The target was a bacterial thioredoxin domain-containing protein.

Target sequence: MGEAMIHEITDENFESEVMDAGTPCIIEFTSDWCVLCKDMVPAFEKVAEELGDKVKFCNVDTGKQRKLGITFAVGSLPYVVYVANGEMTPLFDELVSVDRLRERVQFMLDGGEVATTRPVNLAHLHR

Starting nanobody (VHH), numbered sequentially along the chain: DVQLQASGGGSVQAGGSLRLSCVASQNVFIFFSMGWYRQVPGSQRERVALIWLSRIIYAGSVEGRFTISRDNAKNSIYLQMNNLKPEDSAVYYCRAQRRLPYWGQGTQVTVSS

Here is the predicted structure of the unmutated complex.
């Protein structure tokens, strides 16, 4: 695809476009008033061009999609999550470089796991 | 912060049943992804069952034998494990996630042949 396909996700289409997608999804939460989100656009589009055949790149406008903002506990923007196999993994809650974004998306595609905070016996989980 | 307490593990003969419970320190229901994972020493932790939003997903190896459920009034999730097999032996962990994942301490399940 010439321009990277970034799918607009709404409260109404989330189930069909993300949960039923049959492929991993990367979701960026943004708003029209988020200045840092505009700076993220080139990185998100670049990685979508590179990996869009392996993972579905998505955007949620939190100004319009109130249910999704609440469901994902969206706070600061931009906020990026990975959704696969009915499970979500936050990747970033800040502006990141194209290299950082590419690295983390590829890590998730390779079956990686992001570190957690509460458990006492998770050292082996982080291998 | 969410604290999770898993219980109900034990030893059972193959073909037997166990029910695991995981109680949360606070209301974790509608918005959290809740699940059960298991791990054998030396291996990666694997997902066994997950409830997220209105969807339930099982690992293929346990489908038809295990049932995840939740009780919102008790801030709890459960894993009913029927027709247990020796390969189901593992430490089982519950997990709750909305932004950061929270893990319970493990509960050992041992199935002898």
């Amino acid at each position: 695809m010439g321009e990277a396909m970034i799918h607009e996700i709404t409260d109404e289409n989330f189930e069909s476009e993300v949960m039923d997608a049959g492929t991993p999804c990367i979701i960026e939460f943004t708003s029209d008033w988020c200045v840092l989100c505009k700076d993220m656009v080139p990185a998100f589009e670049k990685v979508a061009e590179e990996l869009g055949d392996k993972v579905k790149f998505c955007n949620v406008d939190t100004g319009k999609q109130r249910k999704l903002g609440i469901t994902f506990a969206v706070g600061s923007l931009p906020y990026v999550v990975y959704v696969a196999n009915g499970e979500m993994t936050p990747l970033f809650d800040e502006l990141v470089s194209v290299d950082r974004l590419r690295e983390r998306v590829q890590f998730m595609l390779d079956g990686g796991e992001v570190a957690t905070t509460r458990p006492v016996n998770l050292a082996h989980l982080h291998r | 912060d969410v604290q999770l307490q898993a219980s109900g593990g034990g030893s059972v003969q193959a073909g037997g049943s166990l029910r695991l419970s995981c109680v949360a320190s606070q209301n974790v229901f509608i918005f959290f992804s809740m699940g059960w994972y298991r791990q054998v020493p030396g291996s990666q932790r694997e997902r066994v069952a997950l409830i997220w939003l209105s969807r339930i997903i099982y690992a293929g190896s346990v489908e038809g034998r295990f049932t995840i459920s939740r009780d919102n009034a008790k801030n709890s999730i459960y894993l009913q494990m029927n027709n247990l097999k020796p390969e189901d032996s593992a430490v089982y962990y519950c997990r709750a996630q909305r932004r950061l994942p929270y893990w319970g301490q493990g509960t050992q399940v041992t199935v002898s042949s």

All structures and binding outcomes described here are computational predictions, and none was measured experimentally.

## Variant 1

Arg98Trp, in the binder's CDR3, was predicted to be severely damaging. Arg98 had hydrogen-bonded to the backbone of target Ile70 and packed against target Ala73, whereas the mutant could not be placed reliably on the target. A rigid indole probably could not reproduce the reach and hydrogen-bonding geometry of arginine.

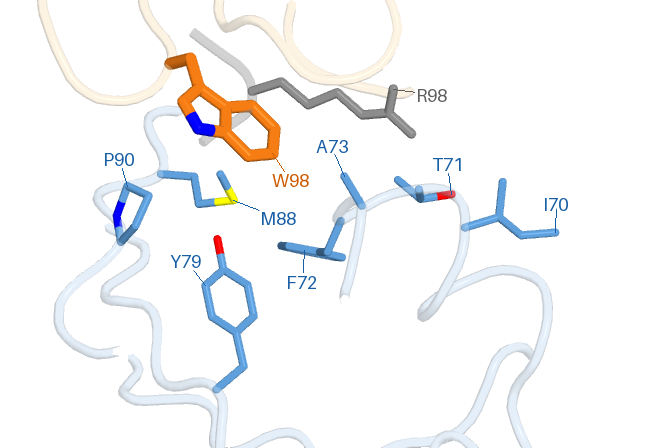
Arg98Trp near target Ile70 and Ala73, with the old side chain in gray, the new one in orange and target residues in blue. Only one of the repeated predictions is pictured each time, with dashes for its possible hydrogen bonds; the text follows the consensus of the predictions, so the two can differ.

## Variant 2

Together, Ser33Leu in CDR1 and Arg99Lys and Leu100Gln in CDR3 were predicted to be highly damaging, leaving no credible binding mode. Binder Arg99 had formed a salt bridge with target Asp93, hydrogen-bonded to the Ala73 backbone and packed against Ala73 and Tyr79. Binder Ser33 had only grazed target Gly86, and Leu100 had made no stable contact. Lysine keeps the charge but lacks the branched donor group of arginine, although its effect was not isolated.

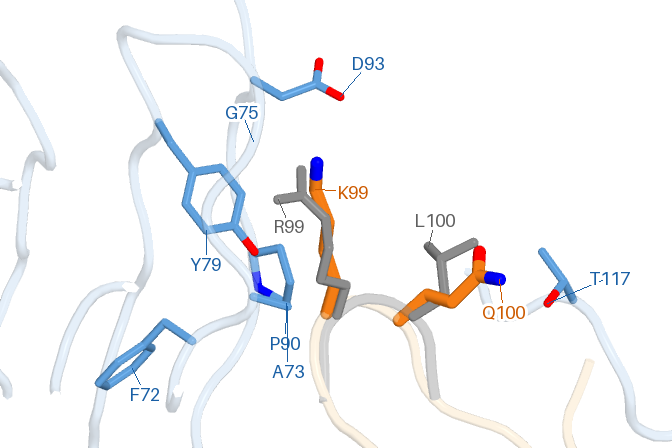
Arg99Lys and Leu100Gln, overlaid on the parent pose, with target Ala73, Tyr79 and Asp93.

## Variant 3

Ser33Phe alone was predicted to be damaging. The small serine had sat at the margin of contact with target Gly86, and with phenylalanine the binder's position became uncertain. There may have been too little room for a large side chain beside this target loop.

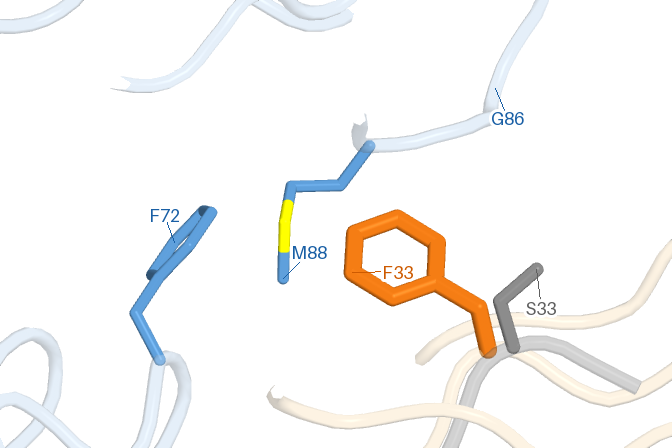
Ser33Phe with target Phe72, Gly86 and Met88.

## Variant 4

The CDR1 mutation Phe31Ile was predicted to be strongly damaging. Phe31 had rested on Ile70, in a target helix, but the mutant gave no dependable complex. Because both side chains are hydrophobic, ring shape may have mattered, either for this contact or for the conformation of CDR1.

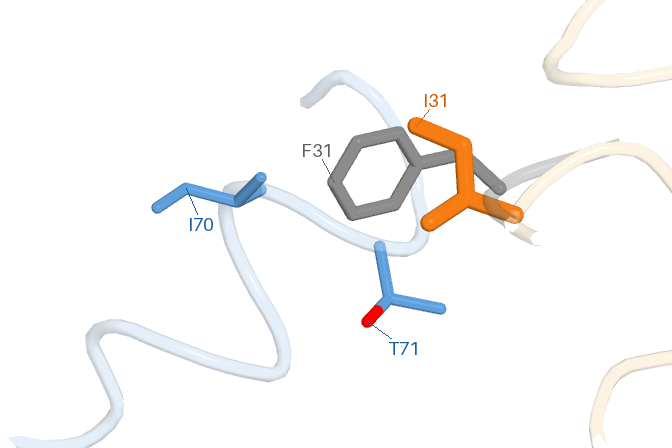
Phe31Ile, overlaid on the parent pose, with target Ile70 and Thr71.

## Variant 5

In CDR2, Arg55Tyr was predicted to be severely damaging. Arg55 had formed salt bridges with target Glu15 and Asp20 while lying against Met19, all in a helical region. No reliable pose remained with tyrosine, which can offer packing but no positive charge to complement this acidic patch.

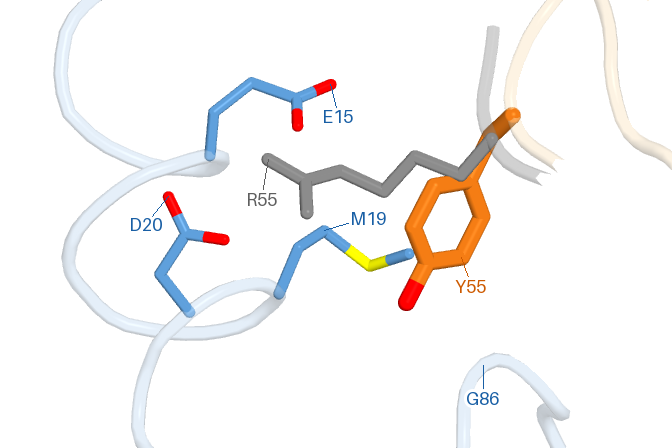
Arg55Tyr, overlaid on the parent pose, with target Glu15, Met19 and Asp20.

## Variant 6

The combination of Arg55Trp, Arg99Ser and Tyr102Phe was predicted to be very damaging, and its orientation on the target was unresolved. It removed the binder charges that had paired with target Glu15 and Asp20 (Arg55) and Asp93 (Arg99). These losses were likelier causes than the change at CDR3 Tyr102, which had no persistent target contact.

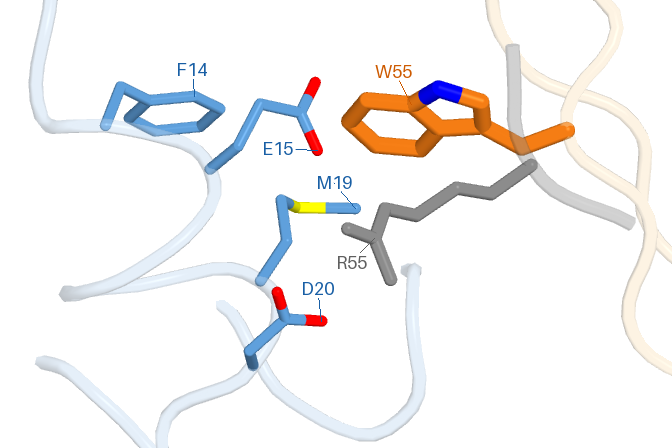
Arg55Trp, overlaid on the parent pose, with target Phe14, Glu15, Met19 and Asp20.

## Variant 7

Three CDR3 mutations, Arg95His, Gln97Leu and Arg99Phe, were jointly predicted to be highly damaging. In the parent sequence, Arg95 had paired with Glu87 on a target strand, Arg99 had paired with target Asp93, and Gln97 had brushed target Met88 and Pro90. No convincing complex emerged, plausibly because the largely uncharged replacements could not satisfy the acidic partners.

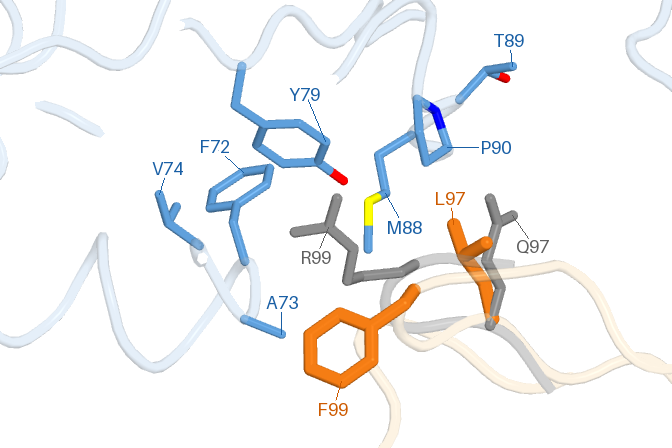
Arg99Phe and Gln97Leu, overlaid on the parent pose, with target Ala73, Tyr79, Met88 and Pro90.

## Variant 8

Phe31Tyr, with Leu53Ile and Ile57Leu in CDR2, was predicted to be tolerated, performing about as well as the parent sequence. Binder Tyr31 kept the ring contact with target Ile70 and added Thr71, while Ile53 packed against target Phe14 and Thr71, which leucine had only skimmed. Conversely, binder residue 57 loosened from target Asn85, Leu50 lost its packing on target Glu87, and Arg55 lost its salt bridge to target Glu15. Gains and losses apparently balanced, and the mutations were not retained.

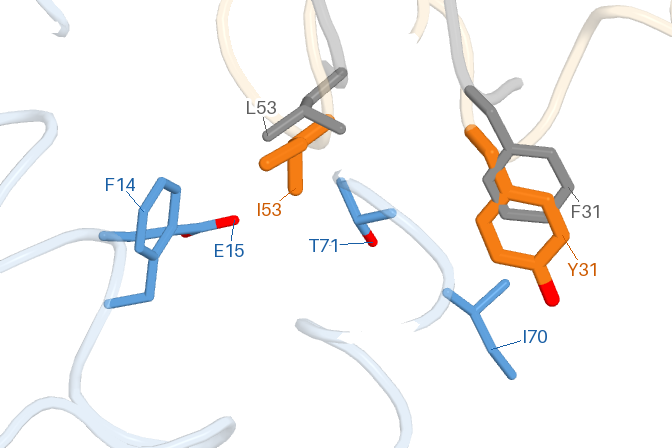
Leu53Ile and Phe31Tyr with target Phe14, Glu15, Ile70 and Thr71.

## Variant 9

Leu100Gly was predicted to be advantageous and was incorporated into the parent sequence. Neither residue contacted the target consistently, so direct interactions did not explain the gain. New packing appeared elsewhere: binder Trp52 on target Glu87, binder Leu53 on target Thr71, and binder Arg98 on target Met88. Glycine may have given CDR3 the backbone freedom to let the binder settle more closely.

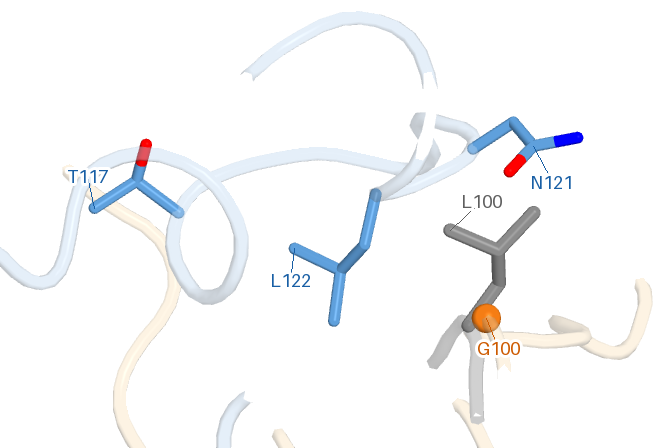
Leu100Gly with target Thr117, Asn121 and Leu122.

## Variant 10

Introducing Arg55Gly, Arg99Leu and Pro101Glu was predicted to be severely damaging, with no trustworthy pose. Both binder arginines had formed salt bridges, whereas CDR3 Pro101 had made no lasting contact. Removing two positive charges and adding a negative one probably suited this acidic target surface poorly.

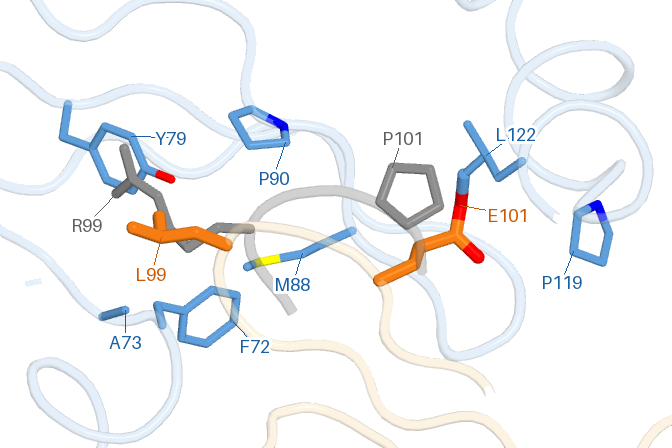
Arg99Leu and Pro101Glu with target Ala73, Tyr79, Met88 and Pro90.

## Variant 11

Leu50Ile and Ile57Leu in CDR2, combined with Arg99Asn, were predicted to be damaging, and the binder shifted. Asn99 made only glancing contact with target Ala73, Met88 and Pro90, lacking the arginine's Asp93 salt bridge and Ala73 hydrogen bond. Binder Ile50 kept target Gly86 but lost Glu87, and binder Arg98 lost a hydrogen bond to the target Thr71 backbone. Gains, including binder Leu57 packing on target Asn85 and a hydrogen bond from binder Ser33 to the target Gly86 backbone, seemed insufficient to compensate.

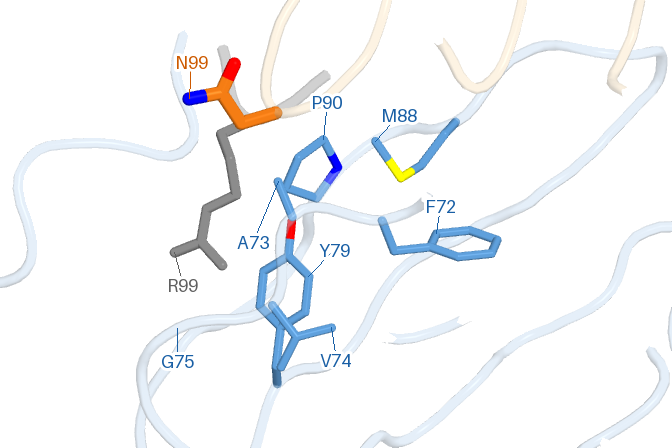
Arg99Asn with target Ala73, Tyr79, Met88 and Pro90.

## Variant 12

On its own, Leu50Lys was predicted to be strongly damaging. Leu50 had packed against target Gly86 and Glu87, and with lysine no well-defined complex was obtained. Despite the nearby glutamate, this position appeared to need nonpolar packing, perhaps because a charge here would be partly buried close to binder Arg47 and Arg95.

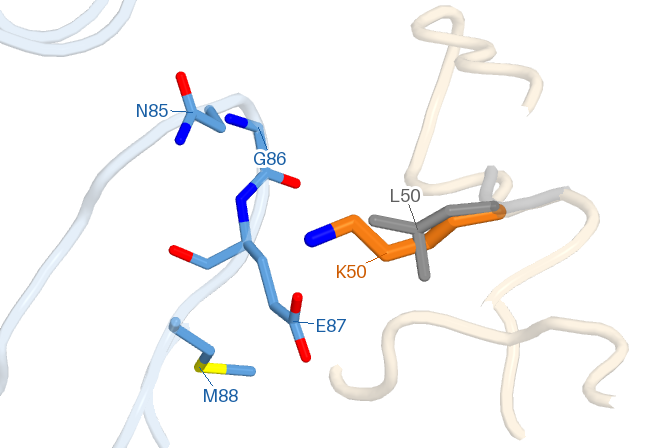
Leu50Lys, overlaid on the parent pose, with target Asn85, Gly86, Glu87 and Met88.

## Variant 13

Trp52Gln in CDR2, together with Arg95Leu and Arg99Ile, was predicted to be highly damaging. Trp52 had covered a largely hydrophobic target patch comprising Met19, Phe72, Val83, Gly86, Glu87 and Met88, and the arginines had paired with target Glu87 and Asp93. The loss of a reliable pose could have reflected the missing ring, the missing charges or both.

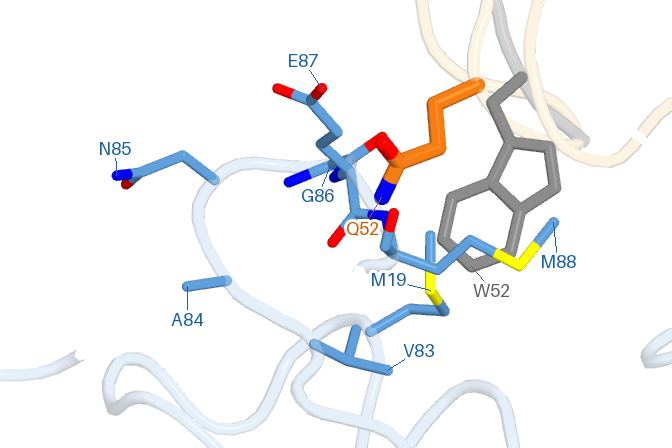
Trp52Gln, overlaid on the parent pose, with target Met19, Val83, Gly86 and Met88.

## Variant 14

Phe31Tyr, Gln97Asn and Pro101Lys were together predicted to be advantageous, and all three entered the parent sequence. Binder Lys101 formed a salt bridge with target Glu87 and a hydrogen bond with Thr89, where proline had made no stable contact. Binder Asn97 packed on target Glu87 and hydrogen-bonded to the backbone of Met88, which glutamine had merely grazed.

The pose also moved. Binder residue 31 left target Ile70 and Thr71, while its neighbor Phe32 gained packing on target Thr71, Phe72 and Val83. Binder Trp52 lost contact with target Phe72, and binder Arg47 and Leu50 lost their salt bridge and packing, respectively, with target Glu87. The new polar interactions along the target strand offered a plausible explanation, but no mutation could be credited individually.

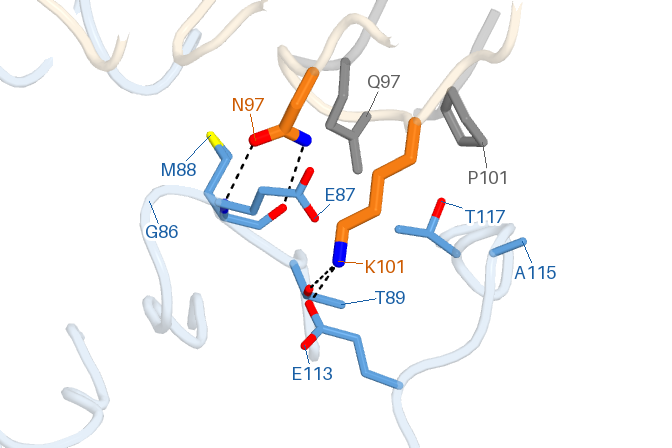
Pro101Lys and Gln97Asn with target Glu87, Met88 and Thr89.

## Variant 15

Combining Phe32Lys, Leu53Met and Arg98Tyr was predicted to be very damaging, and the binder could no longer be positioned reliably. Phe32 had packed against target Thr71, Phe72, Val83 and Gly86 through Met88, Leu53 against target Phe14, Met19 and Thr71, and Arg98 against target Ala73. Placing lysine in the hydrophobic patch was a likely liability, although an aromatic residue at binder position 98 had also been unfavorable in variant 1.

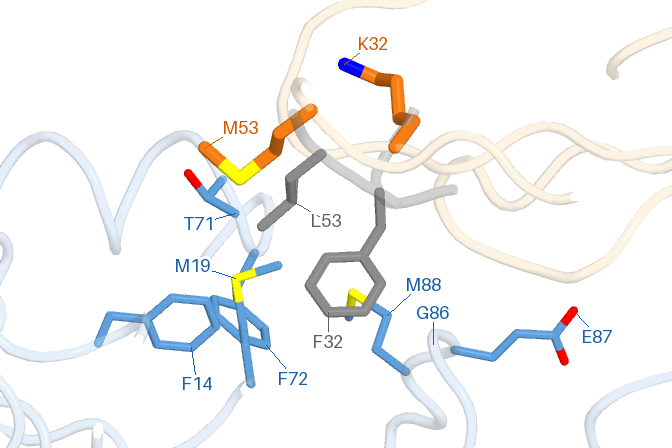
Phe32Lys and Leu53Met, overlaid on the parent pose, with target Phe14, Met19, Phe72 and Met88.

## Variant 16

The single mutation Leu53Arg was predicted to be severely damaging. Leucine had nestled among target Phe14, Met19 and Thr71, whereas arginine yielded no credible pose. This mostly nonpolar site probably could not accommodate a long, charged side chain.

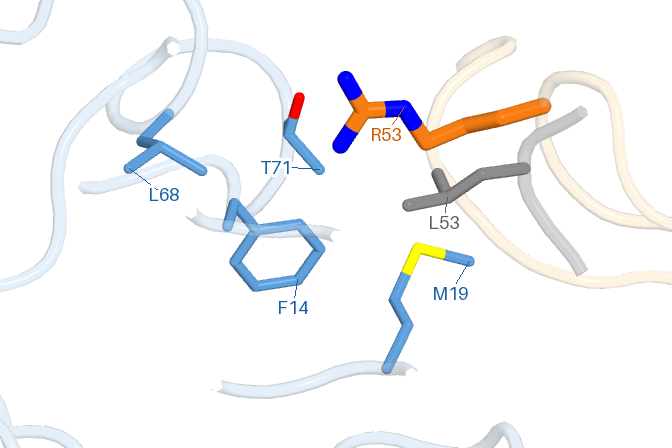
Leu53Arg, overlaid on the parent pose, with target Phe14, Met19, Leu68 and Thr71.

## Variant 17

Leu53Phe, accompanied by the reversions Asn97Gln and Lys101Pro, was predicted to be strongly damaging. Binder Phe53 lost target Met19 but reached Glu15, Lys67 and Leu68, and Gln97 kept the hydrogen bond to the target Met88 backbone. Binder Pro101 touched target Thr116 instead of bonding with Glu87 and Thr89. As the pose shifted, binder Tyr31 settled on target Ile70 and Thr71 and binder Arg47 regained its salt bridge with target Glu87, but binder Phe32 left target Thr71, Phe72 and Val83. The wider contacts of the new ring evidently did not secure the interface, although its effect could not be separated from the reversions.

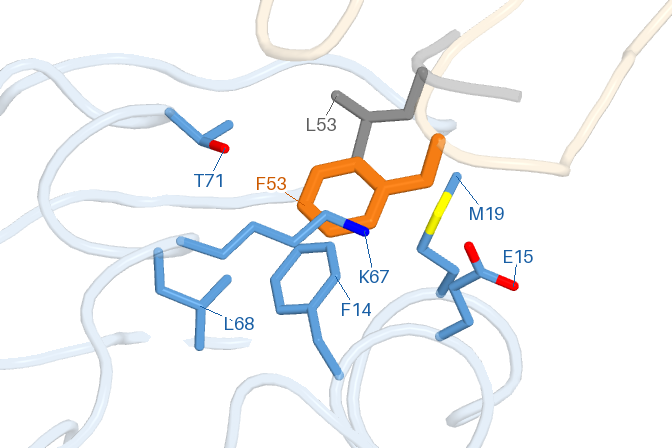
Leu53Phe with target Phe14, Glu15, Met19, Lys67, Leu68 and Thr71.

## Final design and target preferences

Variant 14 was the best design overall, carrying Phe31Tyr, Gln97Asn, Leu100Gly and Pro101Lys. It was predicted to bind far better than the starting nanobody, with moderate confidence in the modelled interface.

Final sequence: DVQLQASGGGSVQAGGSLRLSCVASQNVFIYFSMGWYRQVPGSQRERVALIWLSRIIYAGSVEGRFTISRDNAKNSIYLQMNNLKPEDSAVYYCRANRRGKYWGQGTQVTVSS

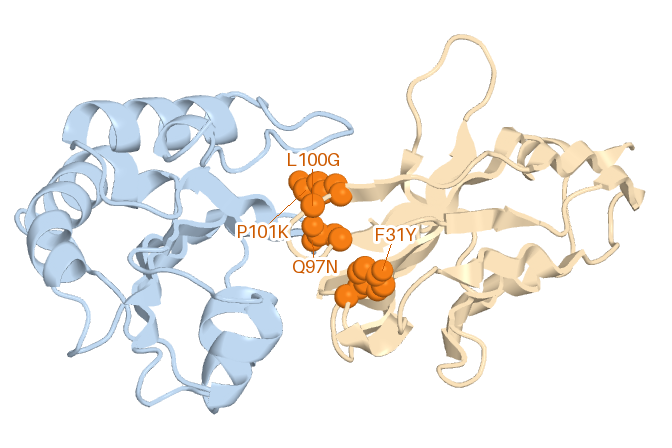
The final complex, with the target in pale blue, the binder in pale orange and side chains that differ from the start as orange spheres.

The predictions favored a hydrophobic center surrounded by positive charges. Binder Phe32 covered the target patch around Phe72, Val83 and Met88, with Trp52 against target Met19 and Gly86. Medium-sized aliphatic residues suited binder position 50, against target Gly86, and position 53, against target Phe14, Met19 and Thr71. Around this center, the preferred pairings were binder Arg55 with target Glu15 and Asp20, binder Arg99 with target Asp93, and binder Arg95 and Lys101 with target Glu87. Of these charges, only Arg55 was tested alone.

Binder Ser33, Arg47, Asn97 and Arg99 supplied hydrogen bonds to the target backbone at Gly86, Asn85, Met88 and Ala73, respectively. Glycine was favored at binder position 100 and an aromatic ring at position 31, although neither contacted the target steadily in the final model. The predictions argued against bulk at binder position 33, aromatic replacement of Arg98, removal of the salt-bridging arginines, and positive charge at the nonpolar positions 50 and 53 and probably 32.